A leucine, set in a helix rich in acidic residues, marked the site on the target, the acetolactate synthase small subunit.

Target sequence: MKHTISILCDDVPGVMTRISGLFSRRGFNIESLSVGVTDNPGKSRFTIVVNGDDTVLEQLRKQLQKLINVINVWDYKEESIVSREHALLKVKAISSNRAELLQLVSSIPARIIDSSGDLWTLEITGDTEDVSSFIDLFRHYGIVESIRTGKIALKRG

Starting minibinder: GPVRLDVEMAGPAKRELEIDVVVDPARPRAGDLVRLRVSTARPVERRYRFHLLIMYEDDAGQPGPAVAPVTLEPGARSVDVEARLPPFPQ

All structures and outcomes came from computation, not from experiment. Each mutant was made from the baseline, the best design up to that point. Residues numbered up to 90 below belong to the binder, and higher numbers to the target.

## Ala10Leu and Arg49Lys

Ala10Leu and Arg49Lys altered strands 1 and 4 of a binder that could not be placed reliably on the target. The mutant's predicted grip was about as tight as before. Its placement remained uncertain, and neither replacement was kept.

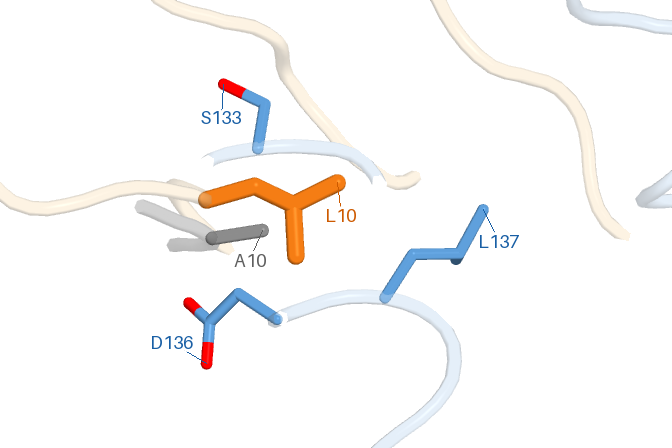
Ala10Leu, with the old side chain gray, the new one orange, and target Ser133, Asp136 and Leu137 blue. Each close-up shows one of several predicted models, with close polar atoms joined by dashes; the description keeps to bonds found in a majority of the models.

## Arg49Gln and Gln62Ile

Arg49Gln removed a positive charge, and Gln62Ile made a strand 5 position hydrophobic. The change seemed to hurt predicted binding. There were no trustworthy contacts to explain why.

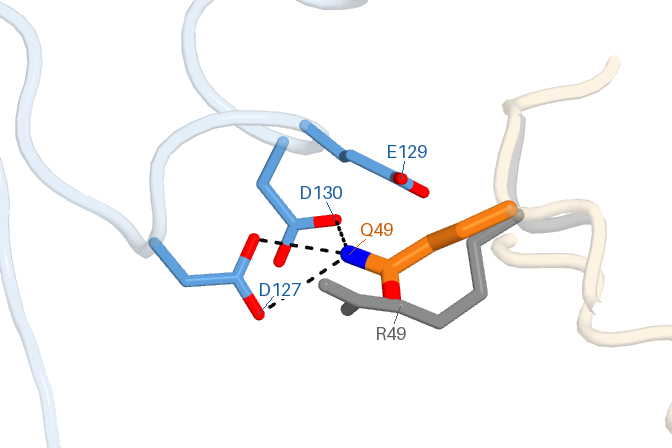
Arg49Gln with target Asp127, Glu129 and Asp130.

## Arg49Gly and Phe50Leu

Arg49Gly and Phe50Leu shrank neighboring residues on strand 4. Predicted binding moved downward. The binding geometry was still unresolved, and the two effects could not be separated.

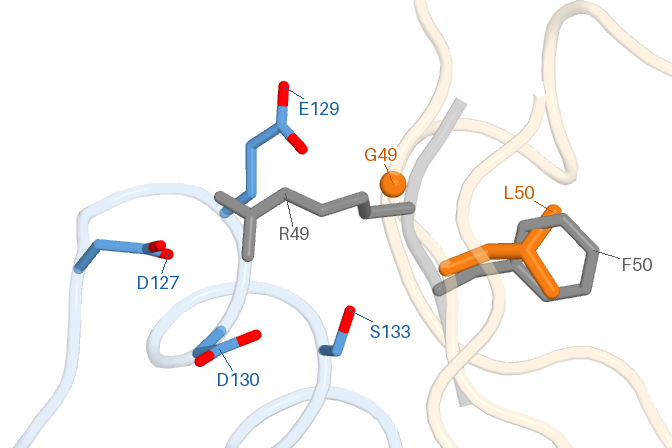
Arg49Gly and Phe50Leu with target Asp127, Glu129, Asp130 and Ser133.

## Arg49Asp

Arg49Asp reversed the charge of a residue with no established partners. The modelled grip was looser than before. Repulsion from the acidic site was a possible cause, though no dependable structure supported it.

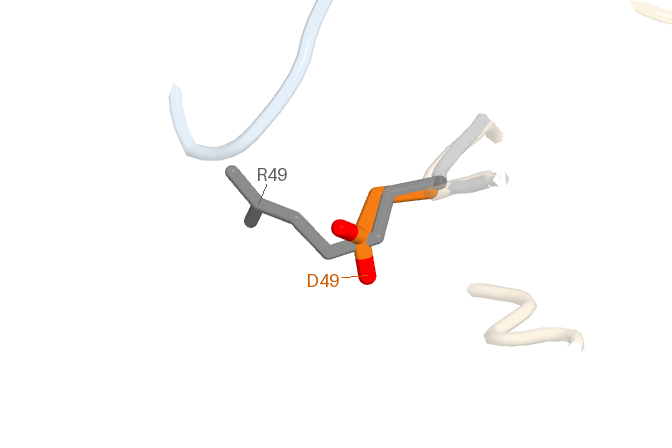
Arg49Asp, with the old binder overlaid on the new pose and no target residue near enough to draw.

## Pro65Val

Pro65Val replaced a strand 5 proline whose contacts were unknown. The change seemed to help predicted binding greatly, and this mutant became the baseline.

The binder now had a defined position, with Val65 resting against target Glu100 and Leu104 and making a backbone hydrogen bond to Gln103. Proline lacks an amide hydrogen, whereas valine has one and favors strands, so the replacement probably improved both backbone and side-chain fit.

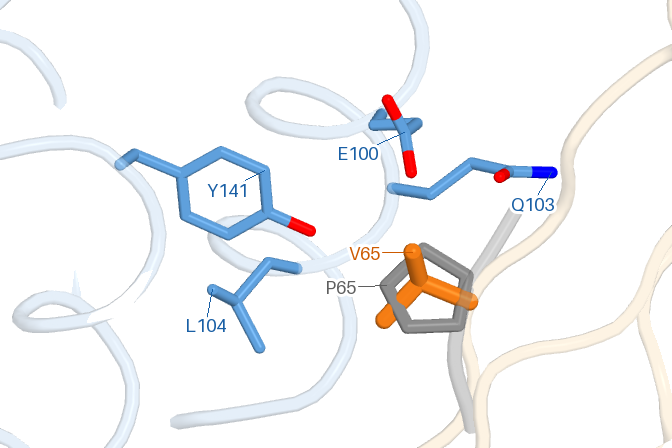
Pro65Val with target Glu100, Gln103, Leu104 and Tyr141.

## Met55Arg and Tyr56Phe

Met55Arg and Tyr56Phe changed strand 4, where Met55 lay against target His140 and Tyr56 grazed Gln103. Predicted binding moved upward, and both replacements entered the baseline.

Arg55 only brushed Glu100 and His140, Phe56 had no lasting partner, and binder Pro63 lost its packing against Glu100. These contacts did not explain the gain.

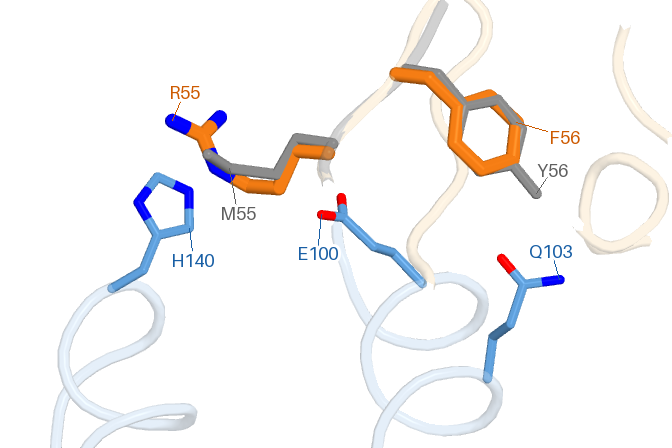
Met55Arg and Tyr56Phe with target Glu100, Gln103 and His140.

## Phe50Ala and His51Asn

Phe50Ala and His51Asn removed rings from strand 4. Phe50 had skimmed target Ser133, while His51 rested on Ser133 and Phe134. The computed grip was looser than the baseline's.

Ala50 still skimmed Ser133, and Asn51 hydrogen-bonded to it, but the Lys14–Asp136 and Arg49–Glu129 salt bridges disappeared. The new contacts, including an Arg46–Glu129 bridge, apparently did not repay the losses.

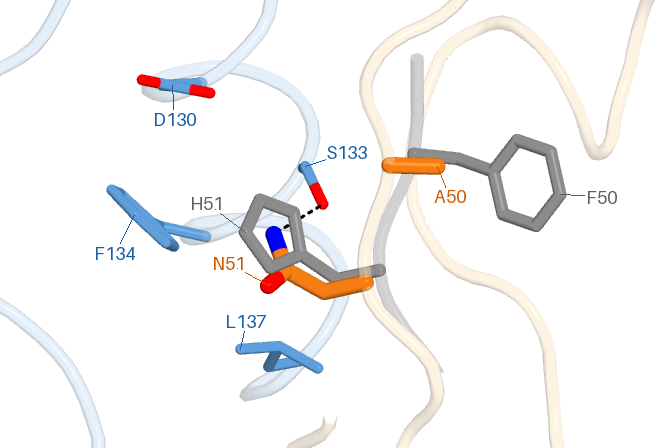
His51Asn and Phe50Ala with target Asp130, Ser133, Phe134 and Leu137.

## Phe50Trp and Val67Ser

Phe50Trp enlarged the ring near target Ser133, and Val67Ser replaced a strand 5 valine nestled against Ser107, Ile108 and Leu137. The pair seemed to hurt modelled binding.

Trp50 remained peripheral. Ser67 hydrogen-bonded to Ser107 and kept Leu137 but lost Ile108, suggesting that a small polar residue covered this hydrophobic patch poorly.

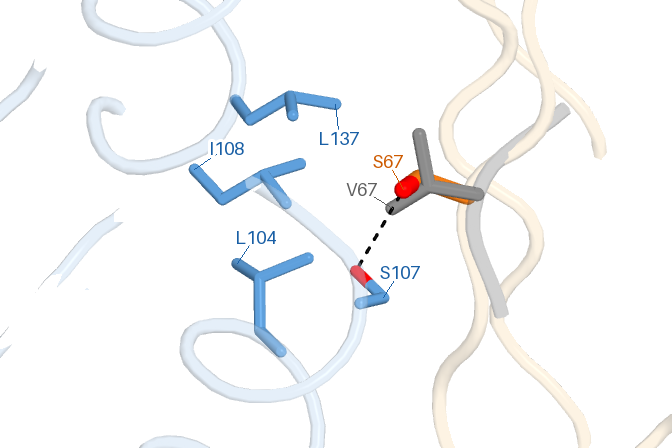
Val67Ser with target Leu104, Ser107, Ile108 and Leu137.

## Lys14Arg and Val34Arg

Lys14Arg altered the helix 1 residue that formed a salt bridge with target Asp136, and Val34Arg changed a strand 3 position without stable target contact. Predicted binding moved in neither direction, so the baseline stood.

Arg14 kept the bridge but approached the like-charged Arg139, while Arg34 found no partner. New bonds from binder Glu8 and Met9 may have offset that repulsion and the contacts lost by Pro86, Pro87 and Pro89.

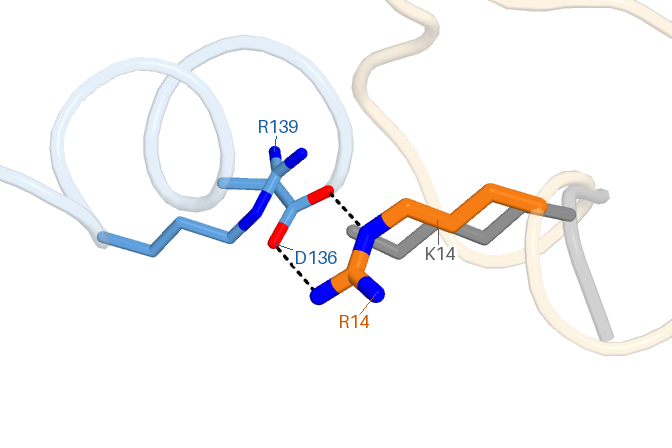
Lys14Arg with target Asp136 and Arg139.

## Arg49Lys

Arg49Lys came alone this time, with Arg49 now forming salt bridges to target Asp127, Glu129 and Asp130. The mutant's predicted grip was looser.

Lys49 reached only Asp127. In this pose, arginine's broad guanidinium group probably spanned the acidic cluster better than lysine's compact amine.

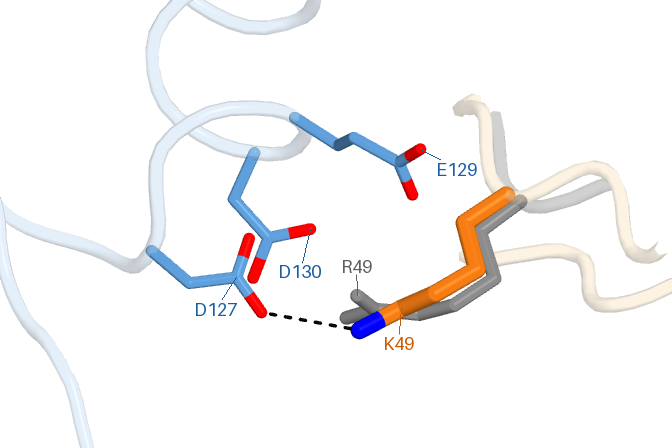
Arg49Lys with target Asp127, Glu129 and Asp130.

## Gly11Gln and Gln90Leu

Gly11Gln and Gln90Leu changed loop residues. Gly11 had made a backbone hydrogen bond to target Asp136, and Gln90 had lightly touched Ala99. The change seemed to hurt predicted binding badly.

Leu90 met Gln103, but Gln11 merely grazed Asp136, and nearby Ala10, Pro12 and Lys14 lost interactions with Ser133, Ser132 and Asp136, respectively. Position 11 may have lacked room for a side chain, although it was never changed alone.

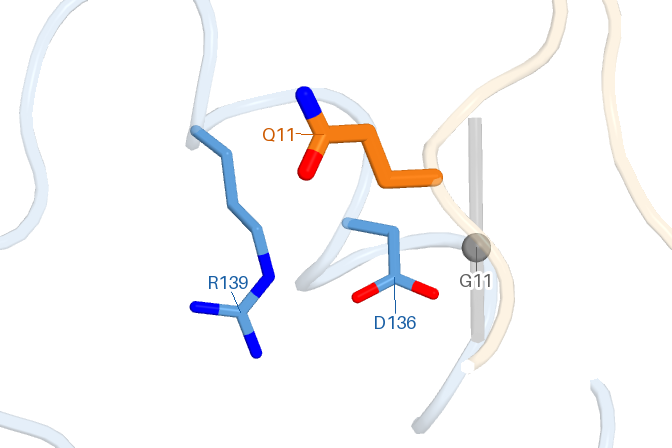
Gly11Gln with target Asp136 and Arg139, the old binder overlaid on the new pose.

## Lys14Ile and Val67Lys

Lys14Ile removed the charge paired with target Asp136, while Val67Lys put a charge where valine had met Ser107, Ile108 and Leu137. Computed binding went sharply downward.

The binder could no longer be placed with confidence. Losing the salt bridge, burying a charge among hydrophobic residues, or both could have been responsible.

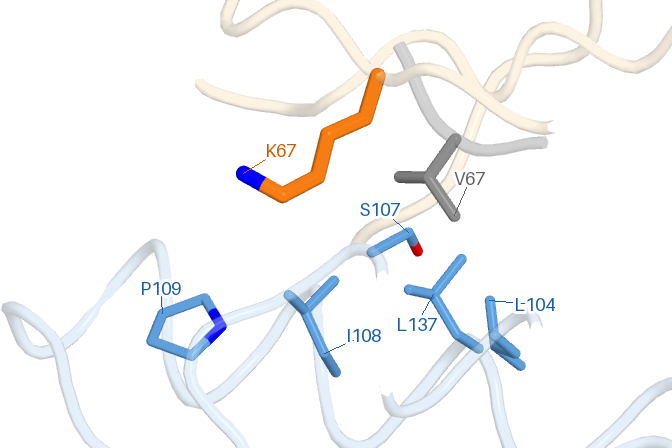
Val67Lys with target Leu104, Ser107, Ile108, Pro109 and Leu137.

## Val65Leu

Val65Leu lengthened the side chain lying against target Glu100, Gln103 and Leu104. The modelled grip was far looser than before.

Leu65 kept the same partners, and Arg55 gained a salt bridge to Glu100, but binder Pro86, Pro87 and Pro89 lost their hold on Gln103 and Ala99. The extra bulk may have displaced that terminal loop.

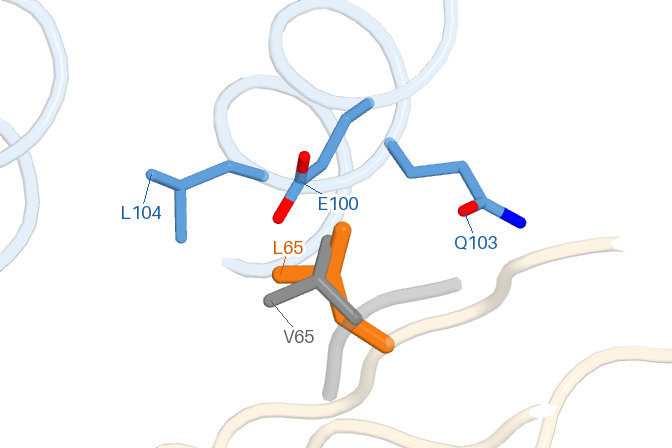
Val65Leu with target Glu100, Gln103 and Leu104.

## Pro12Ile

Pro12Ile replaced the helix 1 proline that sat against target Ser132. The replacement seemed to hurt computed binding.

Ile12 also sat against Ser132, so contacts offered no explanation. Proline's rigidity may have steadied the start of the helix.

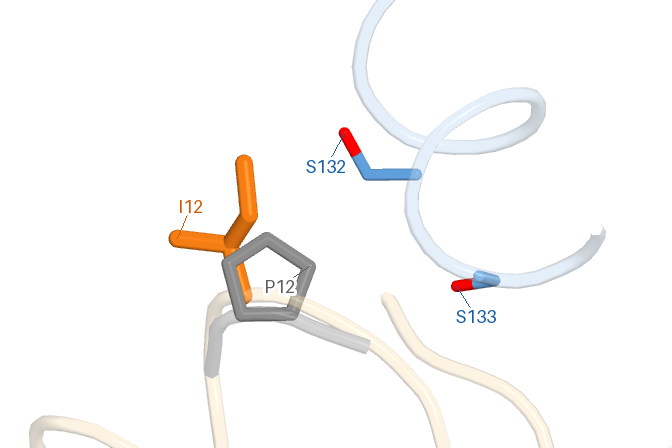
Pro12Ile with target Ser132 and Ser133.

## Lys14Glu and Leu53Ile

Lys14Glu reversed the charge facing target Asp136, and Leu53Ile reshaped a strand 4 residue resting on Leu137. The predicted direction for binding was steeply downward.

Ile53 kept Leu137 and added Leu104, and Arg55 paired with Glu100, but Glu14 now set one negative charge beside another. Trading attraction to Asp136 for repulsion was the likelier cause, though it was not isolated.

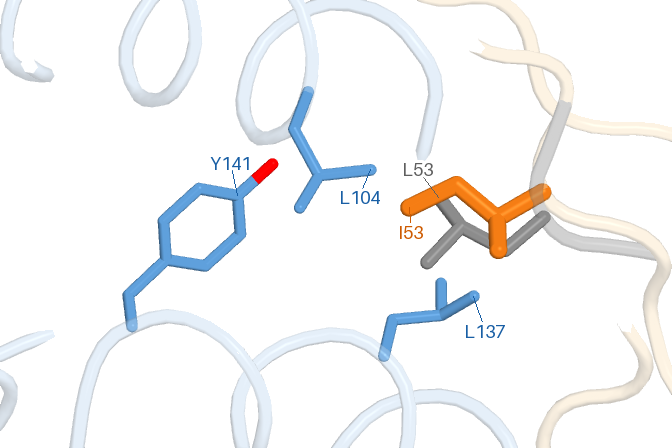
Leu53Ile with target Leu104, Leu137 and Tyr141.

## Pro63Arg

Pro63Arg replaced a strand 5 proline that only brushed target Glu100. The mutant's predicted grip was tighter than before, and it became the baseline.

Arg63 formed a salt bridge with Glu100 and a hydrogen bond to the backbone of Ser96. Its length and charge probably let it engage polar groups that proline could not.

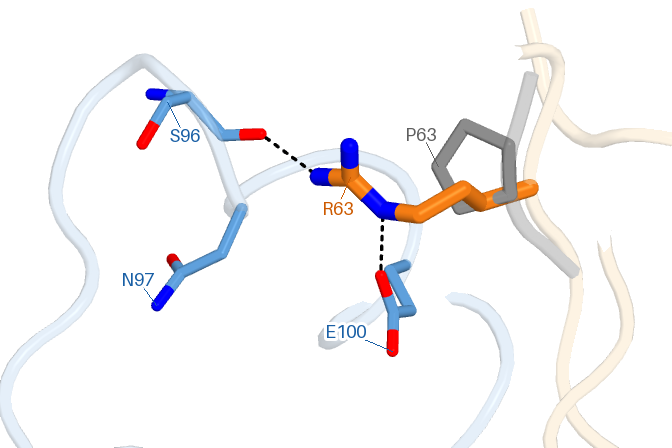
Pro63Arg with target Ser96, Asn97 and Glu100.

## What the predictions favored

The best design carried Met55Arg, Tyr56Phe, Pro63Arg and Pro65Val. Its interface was confidently modelled, and its predicted binding was far better than the starting design's.

Final sequence: GPVRLDVEMAGPAKRELEIDVVVDPARPRAGDLVRLRVSTARPVERRYRFHLLIRFEDDAGQRGVAVAPVTLEPGARSVDVEARLPPFPQ

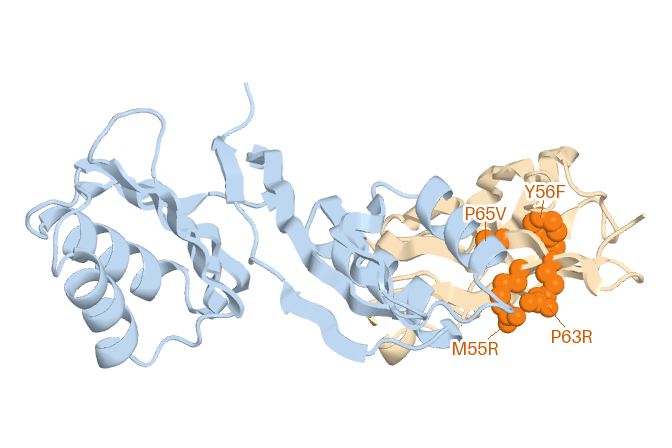
The final complex, with the target pale blue, the binder pale orange, and side chains that differ from the start as orange spheres.

The predictions favored compact hydrophobic side chains at the center: Val65 against target Leu104, Val67 against Ile108 and Leu137, and Leu53 against Leu137, with the His51 ring on Ser133 and Phe134. Around these, they favored positive charges facing the target's acids: Arg49 at Asp127, Glu129 and Asp130, Arg63 at Glu100, and lysine or arginine at position 14 beside Asp136. Backbone hydrogen bonds from Ala10, Gly11, Val65 and Pro87, with packing from Pro12 and the terminal loop, rounded out the interface.

Single replacements argued against proline or leucine at binder position 65, isoleucine at 12, and lysine or aspartate at 49. Paired replacements suggested, less firmly, avoiding polar residues at 67, added bulk at 11, and loss of the positive charge at 14.